Side-chain changes in a minibinder against a PqqD family protein

The starting design was an 86-residue minibinder modelled against a PqqD family protein from Actinomycetes. It laid its first two helices across the target and ran its tail alongside a target strand. All structures and changes in binding described here were computed, not measured.

Target sequence: MMAITTAPGVTQRMLANGHLELTCRTTNRHIECEPVAAAMWIALKQHNGDVDQAATTLSTLWETNEDDTRYDLIALAGSLCSLGMATES

Starting design: MSEEERLERMFREFLEEAARRPPRTRRLLLLSYVLKIQELAGGDPEKRRRWKRIFRRVLEHFEEIQREVARRGGYVPDSPLKIRAQ

This is the structural model for those sequences.
Amino acid sequence: MMAITTAPGVTQRMLANGHLELTCRTTNRHIECEPVAAAMWIALKQHNGDVDQAATTLSTLWETNEDDTRYDLIALAGSLCSLGMATES
Amino acid sequence: MSEEERLERMFREFLEEAARRPPRTRRLLLLSYVLKIQELAGGDPEKRRRWKRIFRRVLEHFEEIQREVARRGGYVPDSPLKIRAQ
């Protein structure tokens, strides 16, 4: 099982319109997740980085295919890791 | 401005963002409001009930919000990445 957590030095802020802002203090890199990606990240965080559990929660809430939702979560996690905002453990 | 008024404005901004999106994405965003409330309320059941009530009150105006967004323009097509660096 893979766990995805926030990288060291990264802070997050939920914006009023549903976007999620991630800022890395050491690189001064700043990214903004659009609201669907923000919802996926929040679900992942609520499940302590467990992609399978987050996929179940989101697919149930959204009434979408769980495997498709898991794929989207993995893609998001990969993007955030590539950007230095998350780490795989 | 009261906490309730701040929350109403925040929820309206969320609904405006949803109204700018294609129908599938809009549906996902509208179904996701419970996650937003849970994150903001920090798991406090009393806050969650109160904030959910406030959200539903704002949601009653969603058709009006959709018309205003359509009139102003600003439709946002889905992004494959859904993450934007700044």

The binder's first helix rested on the target's turn around A16 to H19, its second faced a surface including target M14, P35, L61 and W62, and its tail followed target H30 to E34. Each variant was made from, and compared with, the best design so far, called the incumbent. Changes always name binder residues.

K36F replaced a second-helix lysine that hydrogen-bonded to the backbone of target L15. It rendered the binder far more potent in predicted binding. The phenylalanine nestled among target M14, G18, A38, A39 and I42, a nonpolar patch that probably suited a ring much better than a charged amine. K36F was carried forward.

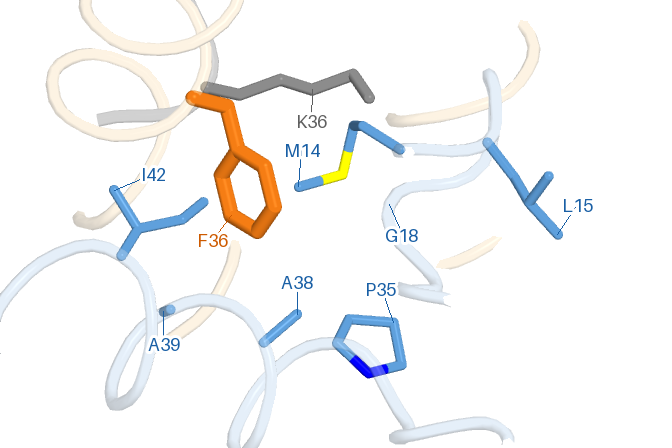
K36F, with the old side chain in gray, the new one in orange, and target residues including M14, L15, A39 and I42 in blue. Here and below, any dashes link polar atoms that lie close in one sampled model; the discussion ignores those that don't recur across predictions.

L29R changed a second-helix leucine that lay against target P35 and V36. The change greatly decreased predicted affinity. The arginine reached target P35 and formed a salt bridge with E34, but left V36, and binder L28 lost its backbone hydrogen bond to target W62. The new charge pair apparently could not compensate for the disturbed fit.

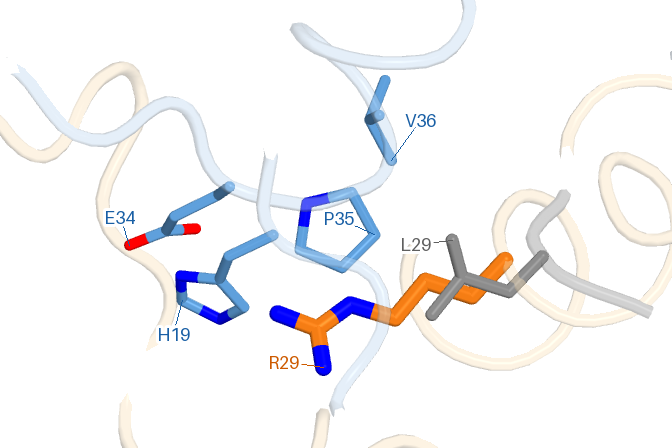
L29R beside target E34, P35 and V36.

E17L/L31E altered a first-helix glutamate that hydrogen-bonded to target H19 and touched P35, and a second-helix leucine resting on target W62. The predicted effect on binding was strongly negative. Binder L17 kept the proline contact but lost the histidine, while E31 still met the tryptophan. Either the missing hydrogen bond or the charge beside a ring could have been responsible.

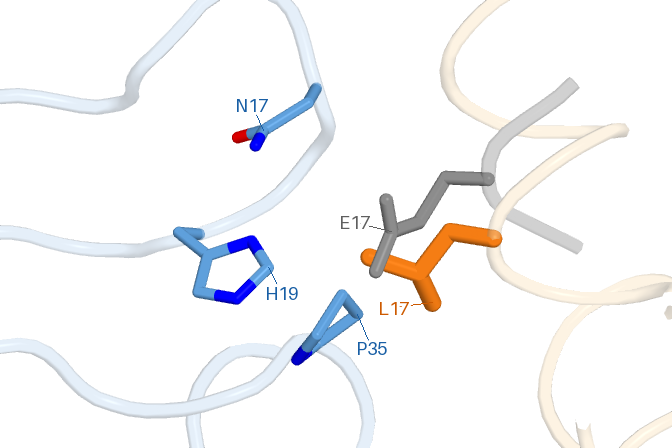
E17L beside target N17, H19 and P35.

Q38E put a charge on a second-helix residue that only grazed target Q46. All told, the variant was predicted to bind about as well as the incumbent, which stayed. The glutamate was equally peripheral, probably leaving its charge little to act on.

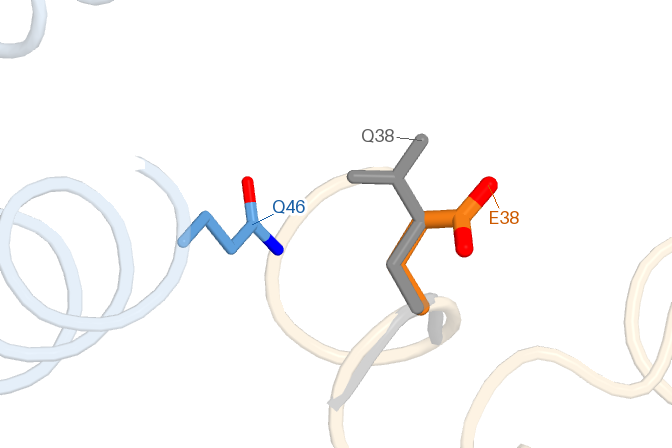
Q38E near target Q46.

L31F/R84Y changed the leucine on target W62 and a tail-strand arginine that skimmed target H30, I31 and E32. The modelled interface was much less stable afterward. Binder F31 touched target L61 and W62, while Y84 hydrogen-bonded to target E34 and paired its backbone with that of target E32. These added contacts did not explain the loss, and neither change was tried alone.

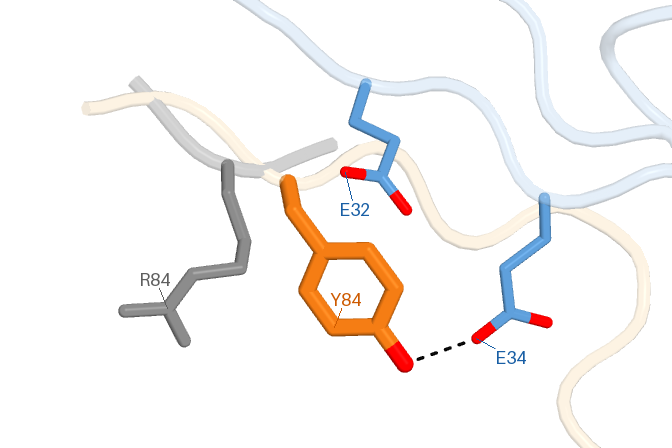
R84Y beside target E32 and E34.

R24Y replaced an arginine at the start of the second helix that brushed target T64. It left the binder neither more nor less potent in the prediction and was not kept. The tyrosine also made only glancing contact, suggesting a position outside the working interface.

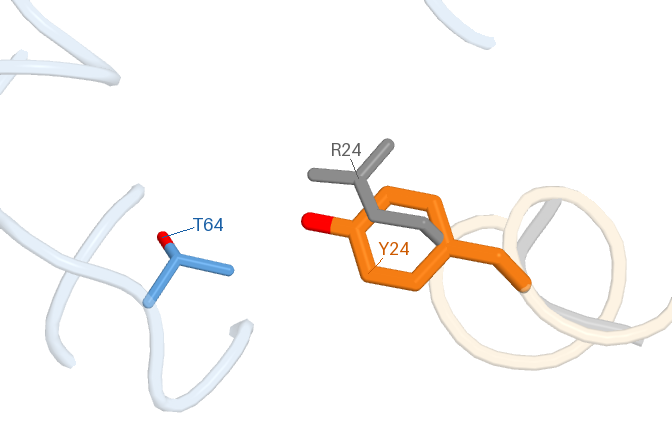
R24Y near target T64.

Q86Y changed the binder's terminal residue, which leaned on target H30 and shared a backbone hydrogen bond with it. Predicted affinity was essentially unaltered, and the incumbent stood. The tyrosine stayed against target H30 but traded the backbone bond for a hydrogen bond to target E32, perhaps an even exchange.

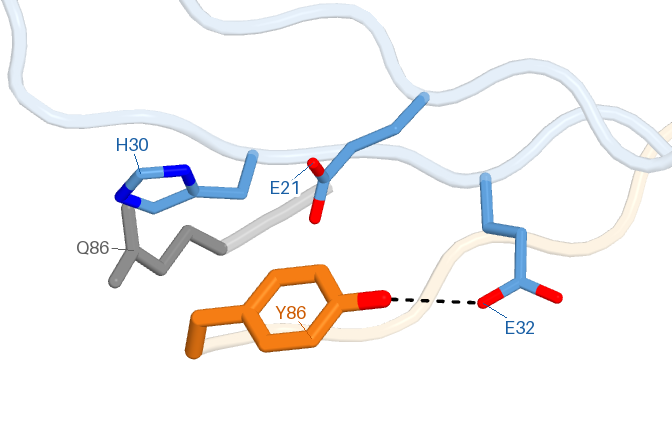
Q86Y near target H30 and E32, with the old binder superimposed on the new pose.

S32V removed a second-helix serine that hydrogen-bonded to target W62. Its computed effect on binding was strongly negative. The valine touched target A39, L61 and W62, but the hydrogen bond was gone. A small polar group seemed to be worth more here than extra nonpolar contact, although the branched valine may also have sat poorly in the helix.

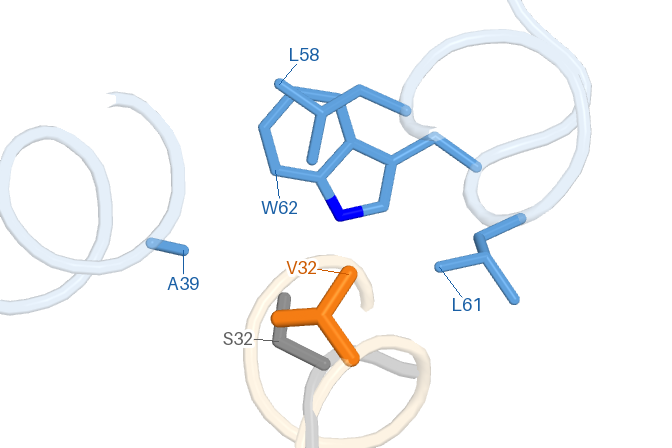
S32V among target A39, L58, L61 and W62.

E17K reversed the charge of the glutamate that engaged target H19 and P35. Overall, the variant was predicted to bind far more weakly. The lysine lost both partners and scarcely reached target N17. This lone change suggested that the glutamate's hydrogen bond and packing mattered, consistent with E17L/L31E.

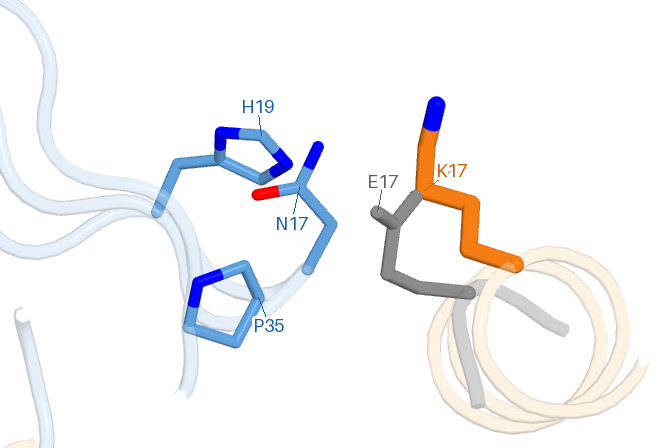
E17K beside target N17, H19 and P35.

K82G removed the side chain of a lysine that lay on target E34, in the loop before the binder's strand. The modelled interface became more stable. The glycine formed a backbone hydrogen bond with target E34, present in the starting design but absent from the incumbent, and binder S79 also bonded to that glutamate. Glycine's flexibility may have let the loop settle closer, even though binder D78 brought a like charge nearby. K82G joined K36F in the incumbent.

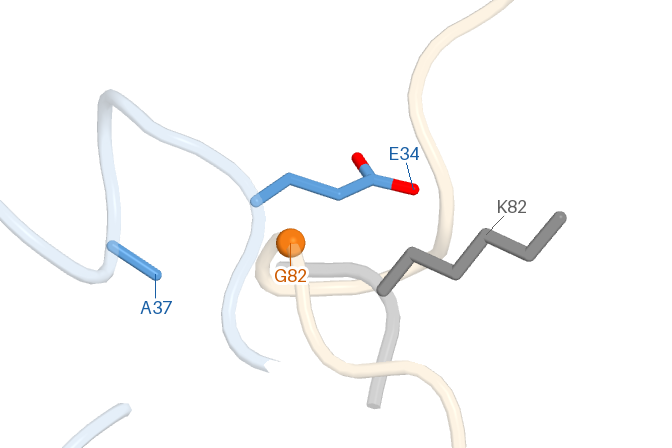
K82G beside target E34 and A37.

L35M lengthened a second-helix side chain that touched target L61. It left predicted binding potency about the same and was not adopted. The methionine reached further, to target A39, I42, A43 and L58, while binder E39 lost its salt bridge to target K45. Gain and loss may have cancelled.

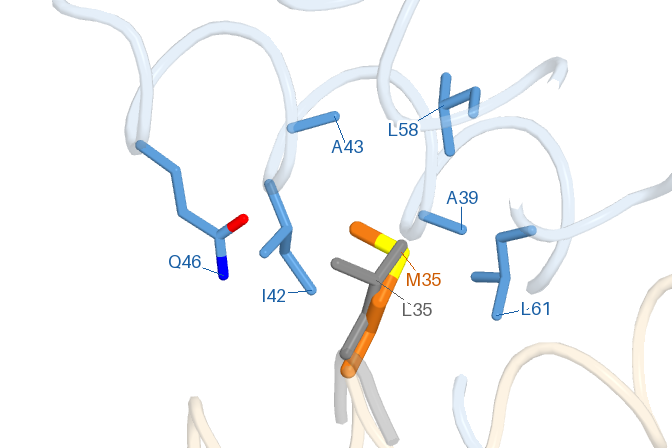
L35M among target A39, I42, A43, L58 and L61.

L81N/G82V changed a loop leucine that touched target A75 and the adjacent glycine bonded to target E34. Together the changes decreased predicted affinity. The valine kept the backbone bond and touched target A37, but the asparagine left target A75 and made little contact. Lost nonpolar packing, a stiffer loop, or both could have accounted for the decline.

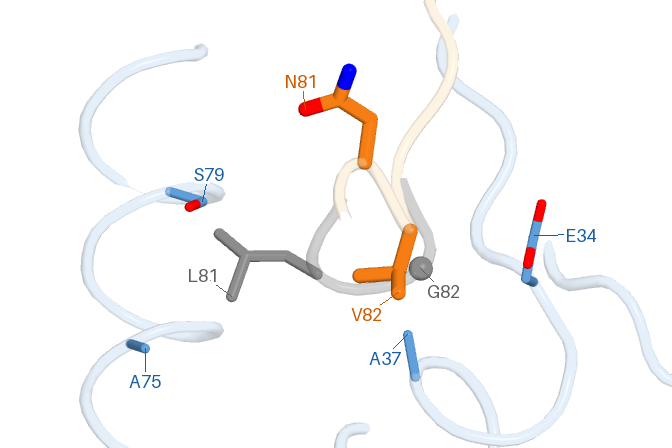
L81N/G82V near target E34, A37 and A75.

F14V/F36D replaced a first-helix ring lying on target G18 and the ring in the patch around target M14, A39 and I42. The expected effect on binding was strongly negative. The valine shifted to target N17, while the aspartate retained only target M14 and G18. A short, charged side chain probably suited that patch poorly, though the share of each change was unresolved.

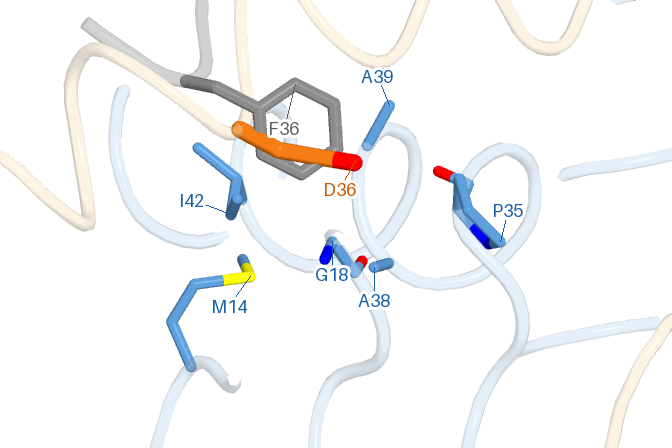
F36D among target M14, G18, A39 and I42.

F36K returned the starting lysine to that same nonpolar patch in place of the phenylalanine. All told, the variant bound far more weakly in the prediction. The lysine touched target M14 and bonded to the backbone of L15, but lost the contacts along the target helix from P35 to I42. This mirrored K36F and supported the inference that filling the patch outweighed the hydrogen bond.

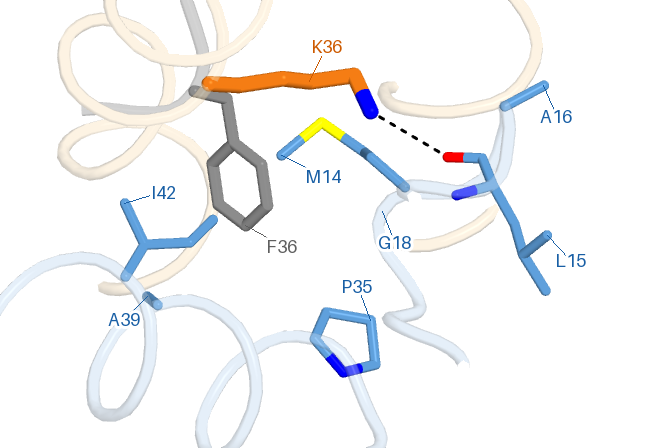
F36K among target M14, L15, A39 and I42.

F14Y/L29I added a hydroxyl to the ring on target G18 and reshaped the side chain on target P35 and V36. The resulting interface was predicted to be more stable. The tyrosine stayed on target G18, and the isoleucine kept only P35. Binder L35 gained target A39 and I42, while binder F36 shifted toward target A16. A subtle repacking may have helped, but some contacts were also lost, and neither change could be credited alone. Both were carried forward.

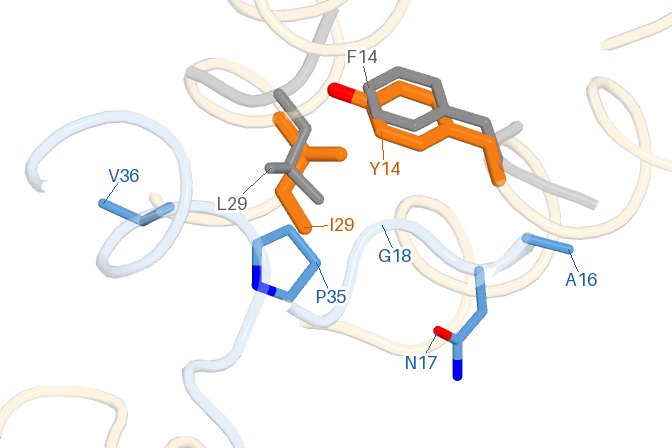
F14Y/L29I beside target G18, P35 and V36.

Y14A removed the ring resting on target G18. It rendered the binder less potent in modelled binding. The alanine touched target N17 instead, and binder E13 and E17 lost packing against the target. Although binder Y33 gained hydrogen bonds to the target's backbone, a ring at position 14 seemed to seat the first helix better. The tyrosine stayed.

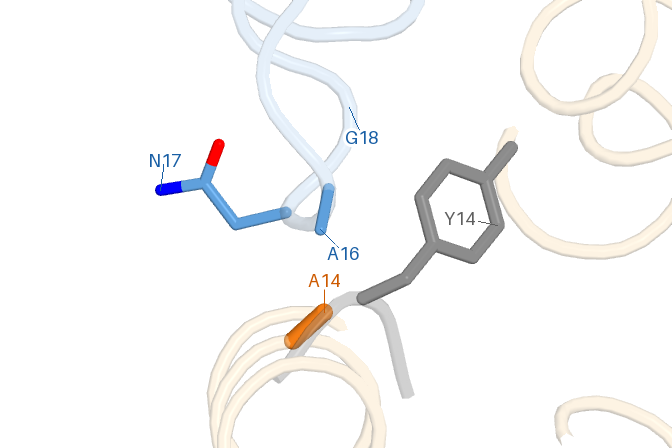
Y14A beside target A16, N17 and G18.

The best design overall was F14Y/L29I/F36/G82 in effect, reached from the start by K36F, K82G and F14Y/L29I. It was predicted to bind far better than the starting design, with a confidently modelled interface.

Final design: MSEEERLERMFREYLEEAARRPPRTRRLILLSYVLFIQELAGGDPEKRRRWKRIFRRVLEHFEEIQREVARRGGYVPDSPLGIRAQ

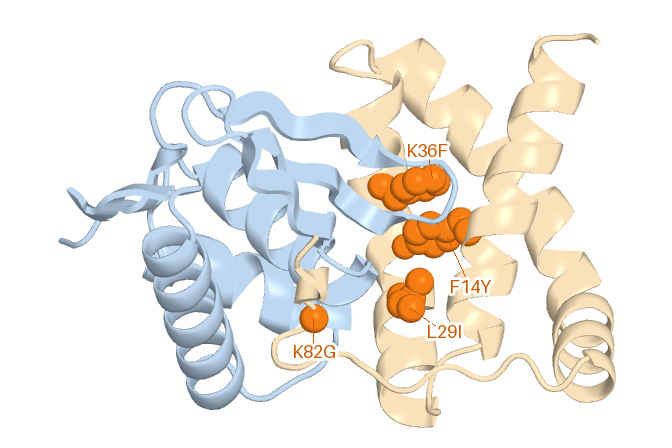
The whole final complex, with the target in pale blue, the binder in pale orange, and side chains that differ from the start as orange spheres.

For this target, the predictions most clearly favored a large nonpolar side chain at binder position 36, where phenylalanine covered the patch around target M14 and G18. They also favored an aromatic ring at 14 over target G18, an aliphatic residue at 29 against target P35, and leucine or methionine at 35 near target L61. Alongside this packing, they favored glutamate at 17 for target H19 and serine at 32 for target W62, with glycine at 82 leading into backbone pairing along the target's strand. Binder positions 24, 38 and 86 tolerated the changes tried.

The predictions disfavored lysine at 17 or 36, arginine at 29, valine at 32 and alanine at 14. Binder L31, L81 and R84 were changed only in pairs that fared worse, so keeping them was the cautious choice. Extra contacts alone were a poor guide, particularly when they cost an existing hydrogen bond at the center of the interface.